# Mutating a nanobody against a GST N-terminal domain-containing protein

The target, a GST N-terminal domain-containing protein: MAIEYVTGKNKGRVVLYALSTCGWCNKTKELLREMGIEFSYIYVDLLDGQGREDVISAMEKWNPRGSFPTLVINDKHCIVGFHEDEIREALGK

The starting nanobody: QLQLVESGGGLVQAGGSMRLSCAASRNIIFFTTGWHRQAPGKQRELVAKIDLGRTDYADSVKGRFTISRDNTKNTVYLQMNSLKVEDTAVYYCAAELLHSSESYWGQGTQVTVSS

In silico complex, binder last:
Amino acid sequence: MAIEYVTGKNKGRVVLYALSTCGWCNKTKELLREMGIEFSYIYVDLLDGQGREDVISAMEKWNPRGSFPTLVINDKHCIVGFHEDEIREALGK
Amino acid sequence: QLQLVESGGGLVQAGGSMRLSCAASRNIIFFTTGWHRQAPGKQRELVAKIDLGRTDYADSVKGRFTISRDNTKNTVYLQMNSLKVEDTAVYYCAAELLHSSESYWGQGTQVTVSS
């Protein structure tokens, strides 16, 4: 599925923009699962048409280069790339 | 460009139920969608919102209102139960692309709860 919702500890709205073939995206997803965080993740490469365009437009506000992974927290904080220390600081352990 | 059209409002007795619908003119799967309301003399306030499987409710409506969305019909619903006179307001459907400041609003539908 291109879009998945993961239950967990509510740290606000946490959205992971990813590619299904991206190793660093998978590492980010697994870290969030290990931390038990409520989040949604989107495999942008599995979308097409208007849906893909909408997602790209949404993420470009935070990451104009459009690179993956891109993690947006509470519409306030964006972490581009896999940065374990930053992710743990933003969302706790 | 996104058009939102509300329906389902009207007059209802306290304790009653009502369901509002909001039809979107296009696919809204990557939008935060929801309902706001404005009572006479008050500021517009968020009632409920839904995106990517996550829902959020104002404290004043928790347990009484349920937001849902049918992405195949591009329609957002608000089921309102146990209505109170204080719920009287114009209810607006709103949509905003995820993480964006661009908001789209319907024209509003009046809900009047009589004692």

The site spans target strands (including Ile3, Val15, Tyr17 and Ile42), a helical stretch from Gln50 to Trp62, and loops carrying charged Arg13, Glu38 and Asp75. Mutations are always in the nanobody, whose binding loops are CDR1 to CDR3. Numbering is sequential along each chain.

Nothing here has been made or tested; structures and binding effects are all computed.

## S101D

Ser101 in CDR3 has no lasting target contact. Is the S101D mutant predicted to be a poorer binder than the parent sequence, our best so far?

Result: No, an equivalent one. Asp101 only grazes target Lys61, perhaps too lightly to matter. Ser101 stays.

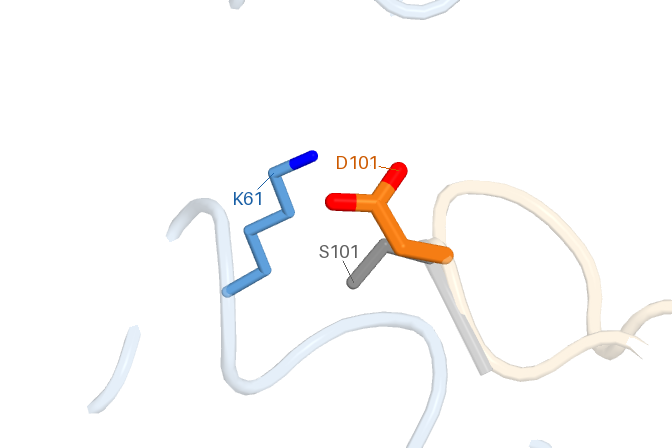
S101D beside target Lys61, with the old side chain gray, the new one orange and the target blue. Throughout, dashed lines are the polar contacts of just the one model drawn; the description keeps to bonds found in a majority of the models.

## I29M

Ile29 in CDR1 rests against target Ile3. Would swapping in methionine be an upgrade?

Result: Yes, a predicted upgrade, and I29M joins the parent sequence. Met29 still meets Ile3, while nanobody Thr32 and His99 gain hydrogen bonds to target Arg13. The flexible side chain may let the loops settle differently.

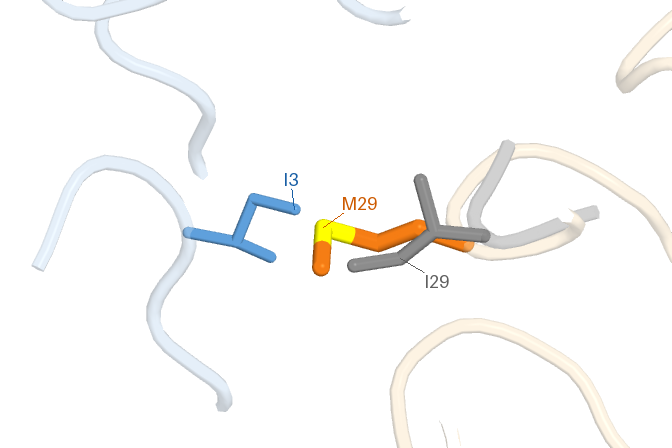
I29M beside target Ile3.

## R26N and D51E

Arg26 in CDR1 touches target Gln50 and forms a salt bridge with Asp54; Asp51 in CDR2 pairs with target Arg13. With R26N and D51E, which way would binding move?

Result: Downward, the prediction says. Glu51 keeps its bridge, but Asn26 merely brushes Gln50, and nanobody Leu97 loses target Ser57 and Ala58. A looser hold on the helix may be responsible, though neither mutation is isolated.

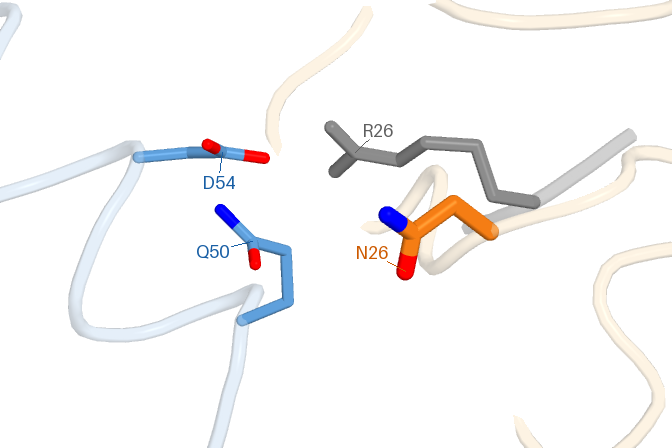
R26N beside target Gln50 and Asp54.

## R26T

What happens if Arg26, the partner of target Gln50 and Asp54, becomes threonine?

Result: Predicted binding gets much weaker, with no reliable placement on the target. Short, neutral threonine presumably cannot replace arginine's reach and charge.

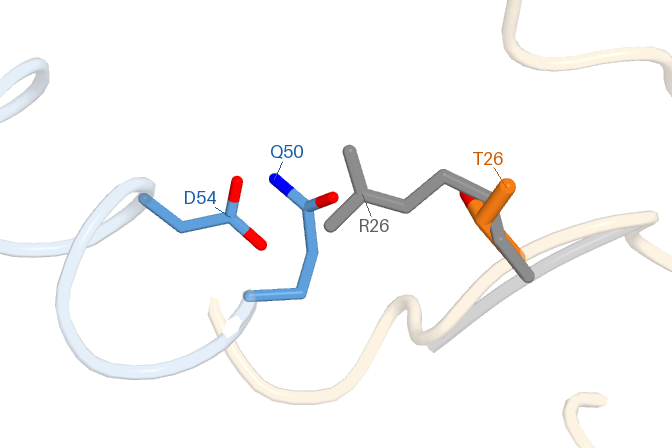
R26T overlaid on the parent pose, beside target Gln50 and Asp54.

## F30E

Phe30 in CDR1 nestles among target Ile3, Ile42, Leu47, Gly51, Asp54 and Val55. Would F30E raise or lower binding?

Result: It is expected to lower it sharply, and no convincing complex emerges. Burying a negative charge in a greasy pocket beside Asp54 is probably costly.

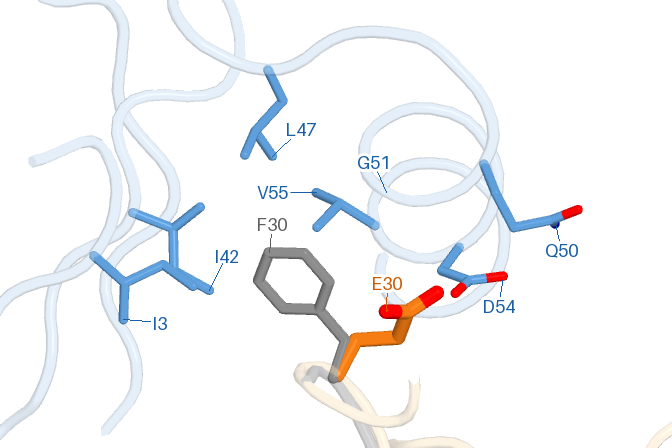
F30E overlaid on the parent pose, among target Ile3, Ile42, Leu47 and Val55.

## D51K and G53W

In CDR2, Asp51 pairs with target Arg13, and Gly53 skims target Tyr5. What is the expected effect of D51K with G53W?

Result: Greatly diminished predicted binding, with the pose uncertain. Lysine could repel Arg13, and tryptophan could crowd the loop; either might suffice.

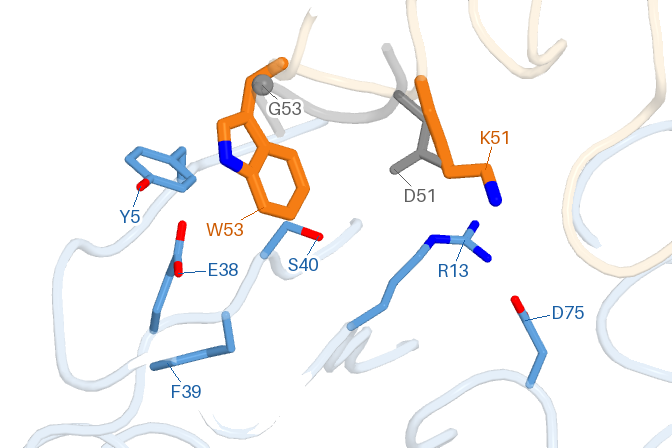
D51K and G53W near target Tyr5, Arg13 and Glu38.

## D51E and H99F

Asp51 bridges to target Arg13. His99 in CDR3 hydrogen-bonds to target Arg13, Tyr17 and Asp75. Is the D51E, H99F mutant a poorer binder?

Result: Yes, it is predicted to be far poorer and lacks a dependable pose. Phenylalanine cannot make those hydrogen bonds, though this pair alone cannot assign blame.

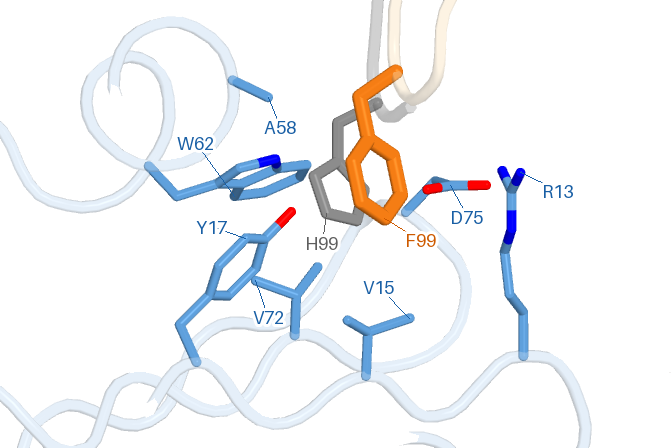
H99F near target Arg13, Tyr17, Trp62 and Asp75.

## F30H and R54M

Phe30 fills the pocket around target Ile42. Arg54 in CDR2 lies against target Arg13, hydrogen-bonds to Asn10 and pairs with Glu38. Would F30H with R54M be an upgrade?

Result: No, a large predicted downgrade, without a clear binding geometry. Histidine is more polar than phenylalanine and methionine is uncharged, so both patches may suffer.

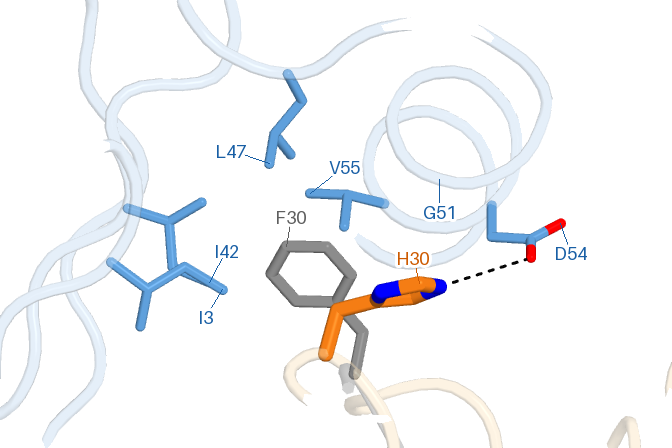
F30H among target Ile3, Ile42, Leu47 and Val55.

## H99Y

Besides its polar partners, His99 contacts target Val15, Ala58, Trp62 and Val72, and has a backbone hydrogen bond with Lys61. Which way would H99Y move binding?

Result: Steeply downward in the prediction, leaving no trustworthy pose. Tyrosine can hydrogen-bond, but is probably too long for this niche.

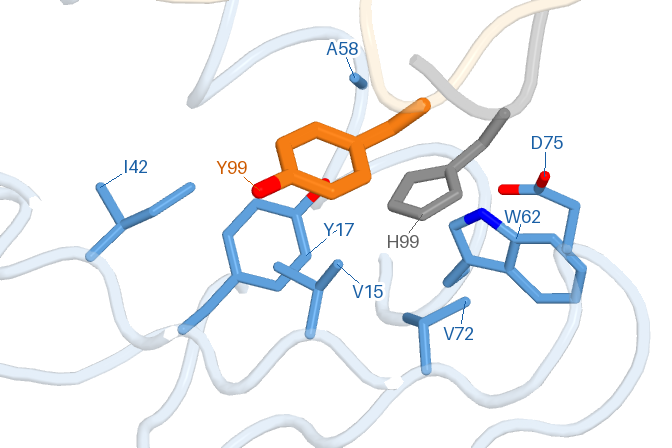
H99Y near target Tyr17, Trp62, Val72 and Asp75.

## H99F

His99 links target Tyr17 and Asp75. What happens with H99F alone?

Result: Predicted binding gets much weaker even without D51E, and the placement is unresolved. An aromatic ring seems insufficient without histidine's compact size and nitrogens.

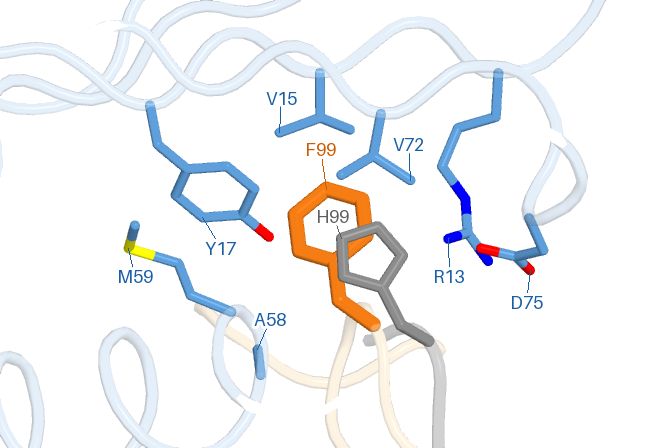
H99F overlaid on the parent pose, near target Arg13, Tyr17 and Asp75.

## T32S and R54N

Thr32 in CDR1 hydrogen-bonds to target Arg13, while Arg54 engages target Asn10, Arg13 and Glu38. Would T32S with R54N raise or lower binding?

Result: It is expected to lower it greatly; the new contacts are uncertain. Serine keeps a hydroxyl but asparagine loses the charge, making R54N the likelier, though unproven, cause.

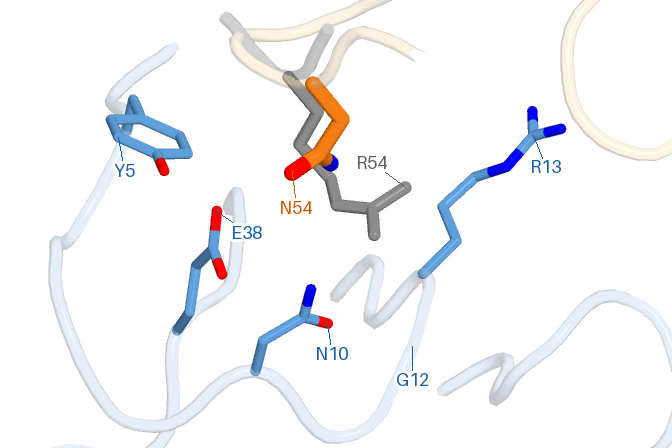
R54N near target Asn10, Arg13 and Glu38.

## L52V and L98I

Leu52 in CDR2 sits on target Val15 and Ser40, with a backbone hydrogen bond to the latter. Leu98 in CDR3 leans on target Arg13. What should we expect from L52V with L98I?

Result: Strongly diminished predicted binding, and no settled pose. Both replacements branch closer to the backbone, so shape may be the problem.

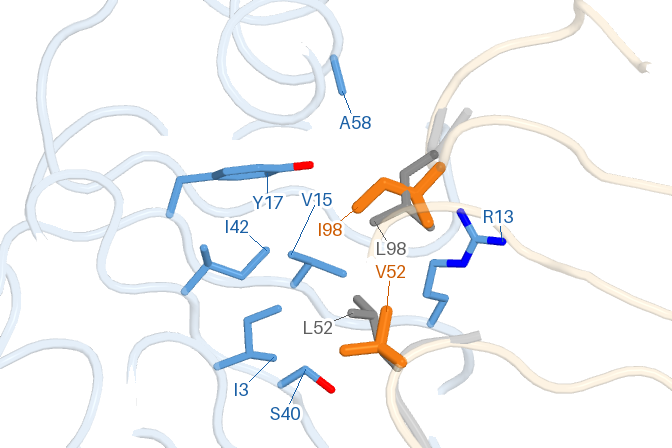
L52V and L98I near target Arg13, Val15 and Ser40.

## M29E and S100D

Met29 touches target Ile3, while Ser100 in CDR3 has no regular partner. Is the M29E, S100D mutant a poorer binder?

Result: No, it is predicted to be better, and both mutations enter the parent sequence. Glu29 still touches Ile3, and Asp100 lies against target Lys61 in a salt bridge. Nanobody Leu52 gains target Ile42, while Thr32 and Leu98 lose their contacts with target Arg13. The new charge pair plausibly helps, but Glu29 may contribute too.

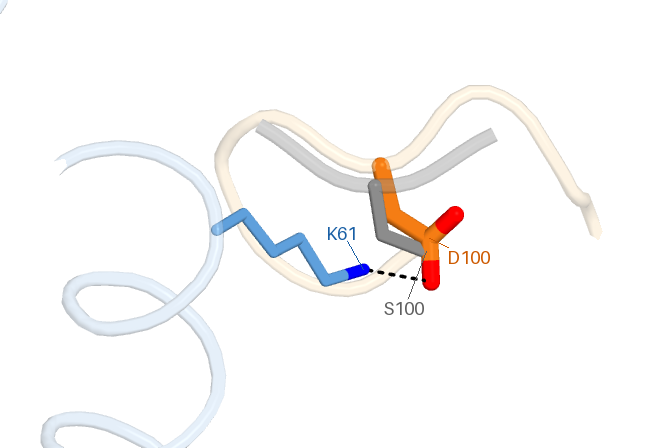
S100D beside target Lys61.

## F30R and F31K

Phe30 occupies the pocket lined by target Ile42, Leu47 and Val55; its neighbor Phe31 just brushes target Asp54. Would F30R with F31K be an upgrade?

Result: No, a severe predicted downgrade, with no credible docked arrangement. Any attraction to Asp54 probably cannot repay putting a charge in that pocket.

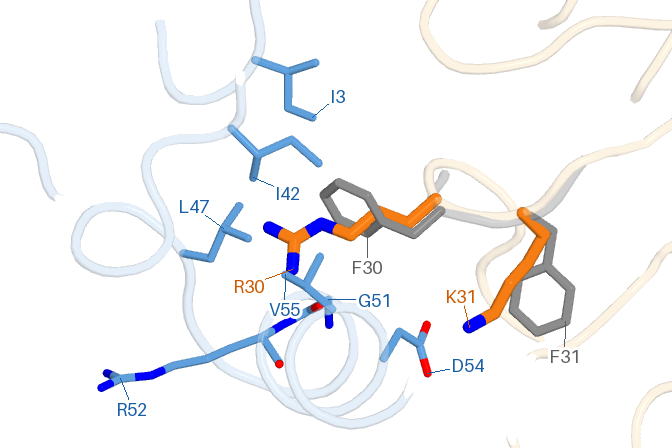
F30R and F31K overlaid on the parent pose, near target Ile42, Leu47 and Asp54.

## L52Q and R54L

Leu52 covers target Val15, Ser40 and Ile42, and Arg54 reaches target Tyr5, Asn10, Arg13 and Glu38. With L52Q and R54L, where would binding go?

Result: Far downward by prediction, with the pose in doubt. A polar group on the hydrophobic strand surface and a lost salt bridge could each hurt.

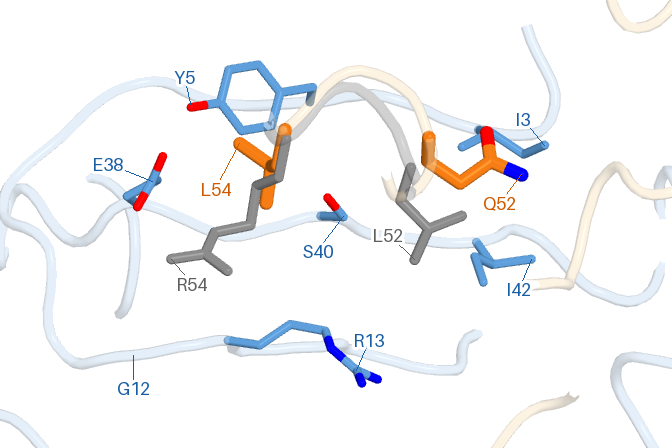
L52Q and R54L overlaid on the parent pose, near target Glu38, Ser40 and Ile42.

## S101D and S103P

Neither Ser101 nor Ser103 in CDR3 holds a target contact. What happens with S101D and S103P together?

Result: Predicted binding improves, and both are kept. Asp101 only grazes target Lys61, Asp100 stops packing against it, and Pro103 has no consistent partner, so contacts do not explain the gain. Since S101D was neutral in an earlier parent, proline may help by stiffening the loop.

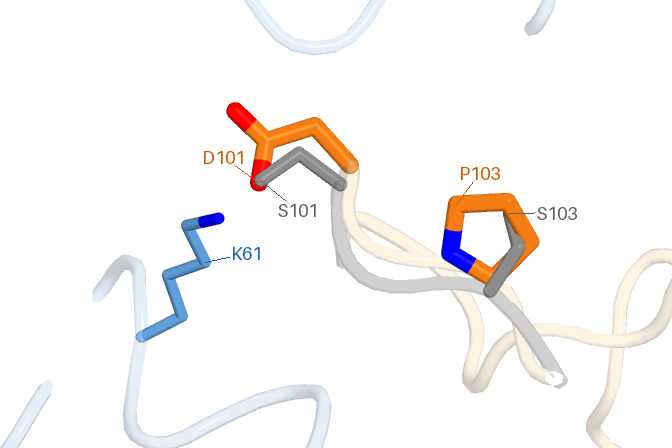
S101D and S103P with target Lys61.

## E29L

Glu29 rests against target Ile3. Would E29L raise or lower binding?

Result: It is expected to lower it, so Glu29 stays. Leu29 also meets Ile3, leaving the drop unexplained by contacts.

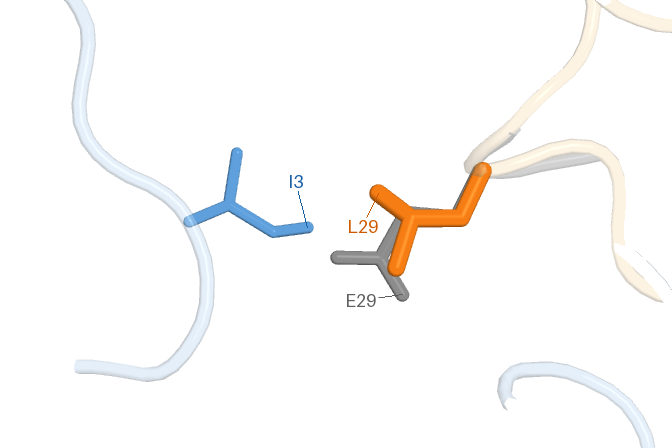
E29L beside target Ile3.

## What this target wants

The best design carries I29E, S100D, S101D and S103P. It is predicted to bind far better than the start, with moderate confidence in its modelled interface.

Its sequence: QLQLVESGGGLVQAGGSMRLSCAASRNIEFFTTGWHRQAPGKQRELVAKIDLGRTDYADSVKGRFTISRDNTKNTVYLQMNSLKVEDTAVYYCAAELLHDDEPYWGQGTQVTVSS

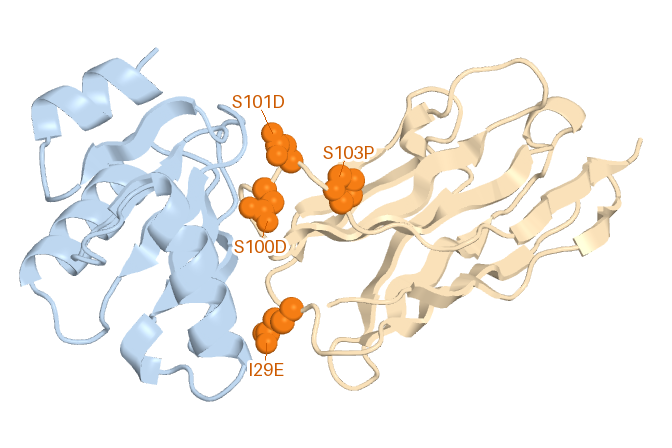
The whole complex, with the target pale blue, the nanobody pale orange and side chains that differ from the start as orange spheres.

The predictions favor a hydrophobic ring at nanobody position 30, between the target's strands and helix, and histidine at 99 to bond with target Tyr17 and Asp75. Leu52 covers the target's strands, and Leu97, never varied, lies along its helix.

Around that core they favor complementary charges: Arg26 for target Asp54, Asp51 for target Arg13 and Arg54 for target Glu38, although evidence for positions 51, 52 and 54 comes only from double mutants.

Predicted gains lie at the edges: methionine over isoleucine and glutamate over leucine at 29, and an acidic CDR3 stretch near target Lys61 together with Pro103. Asp100's salt bridge is not a steady feature of the final model. The changes to avoid, by these predictions, are charging position 30, enlarging His99, removing the arginines at 26 and 54, and casually exchanging interface leucines for similar residues.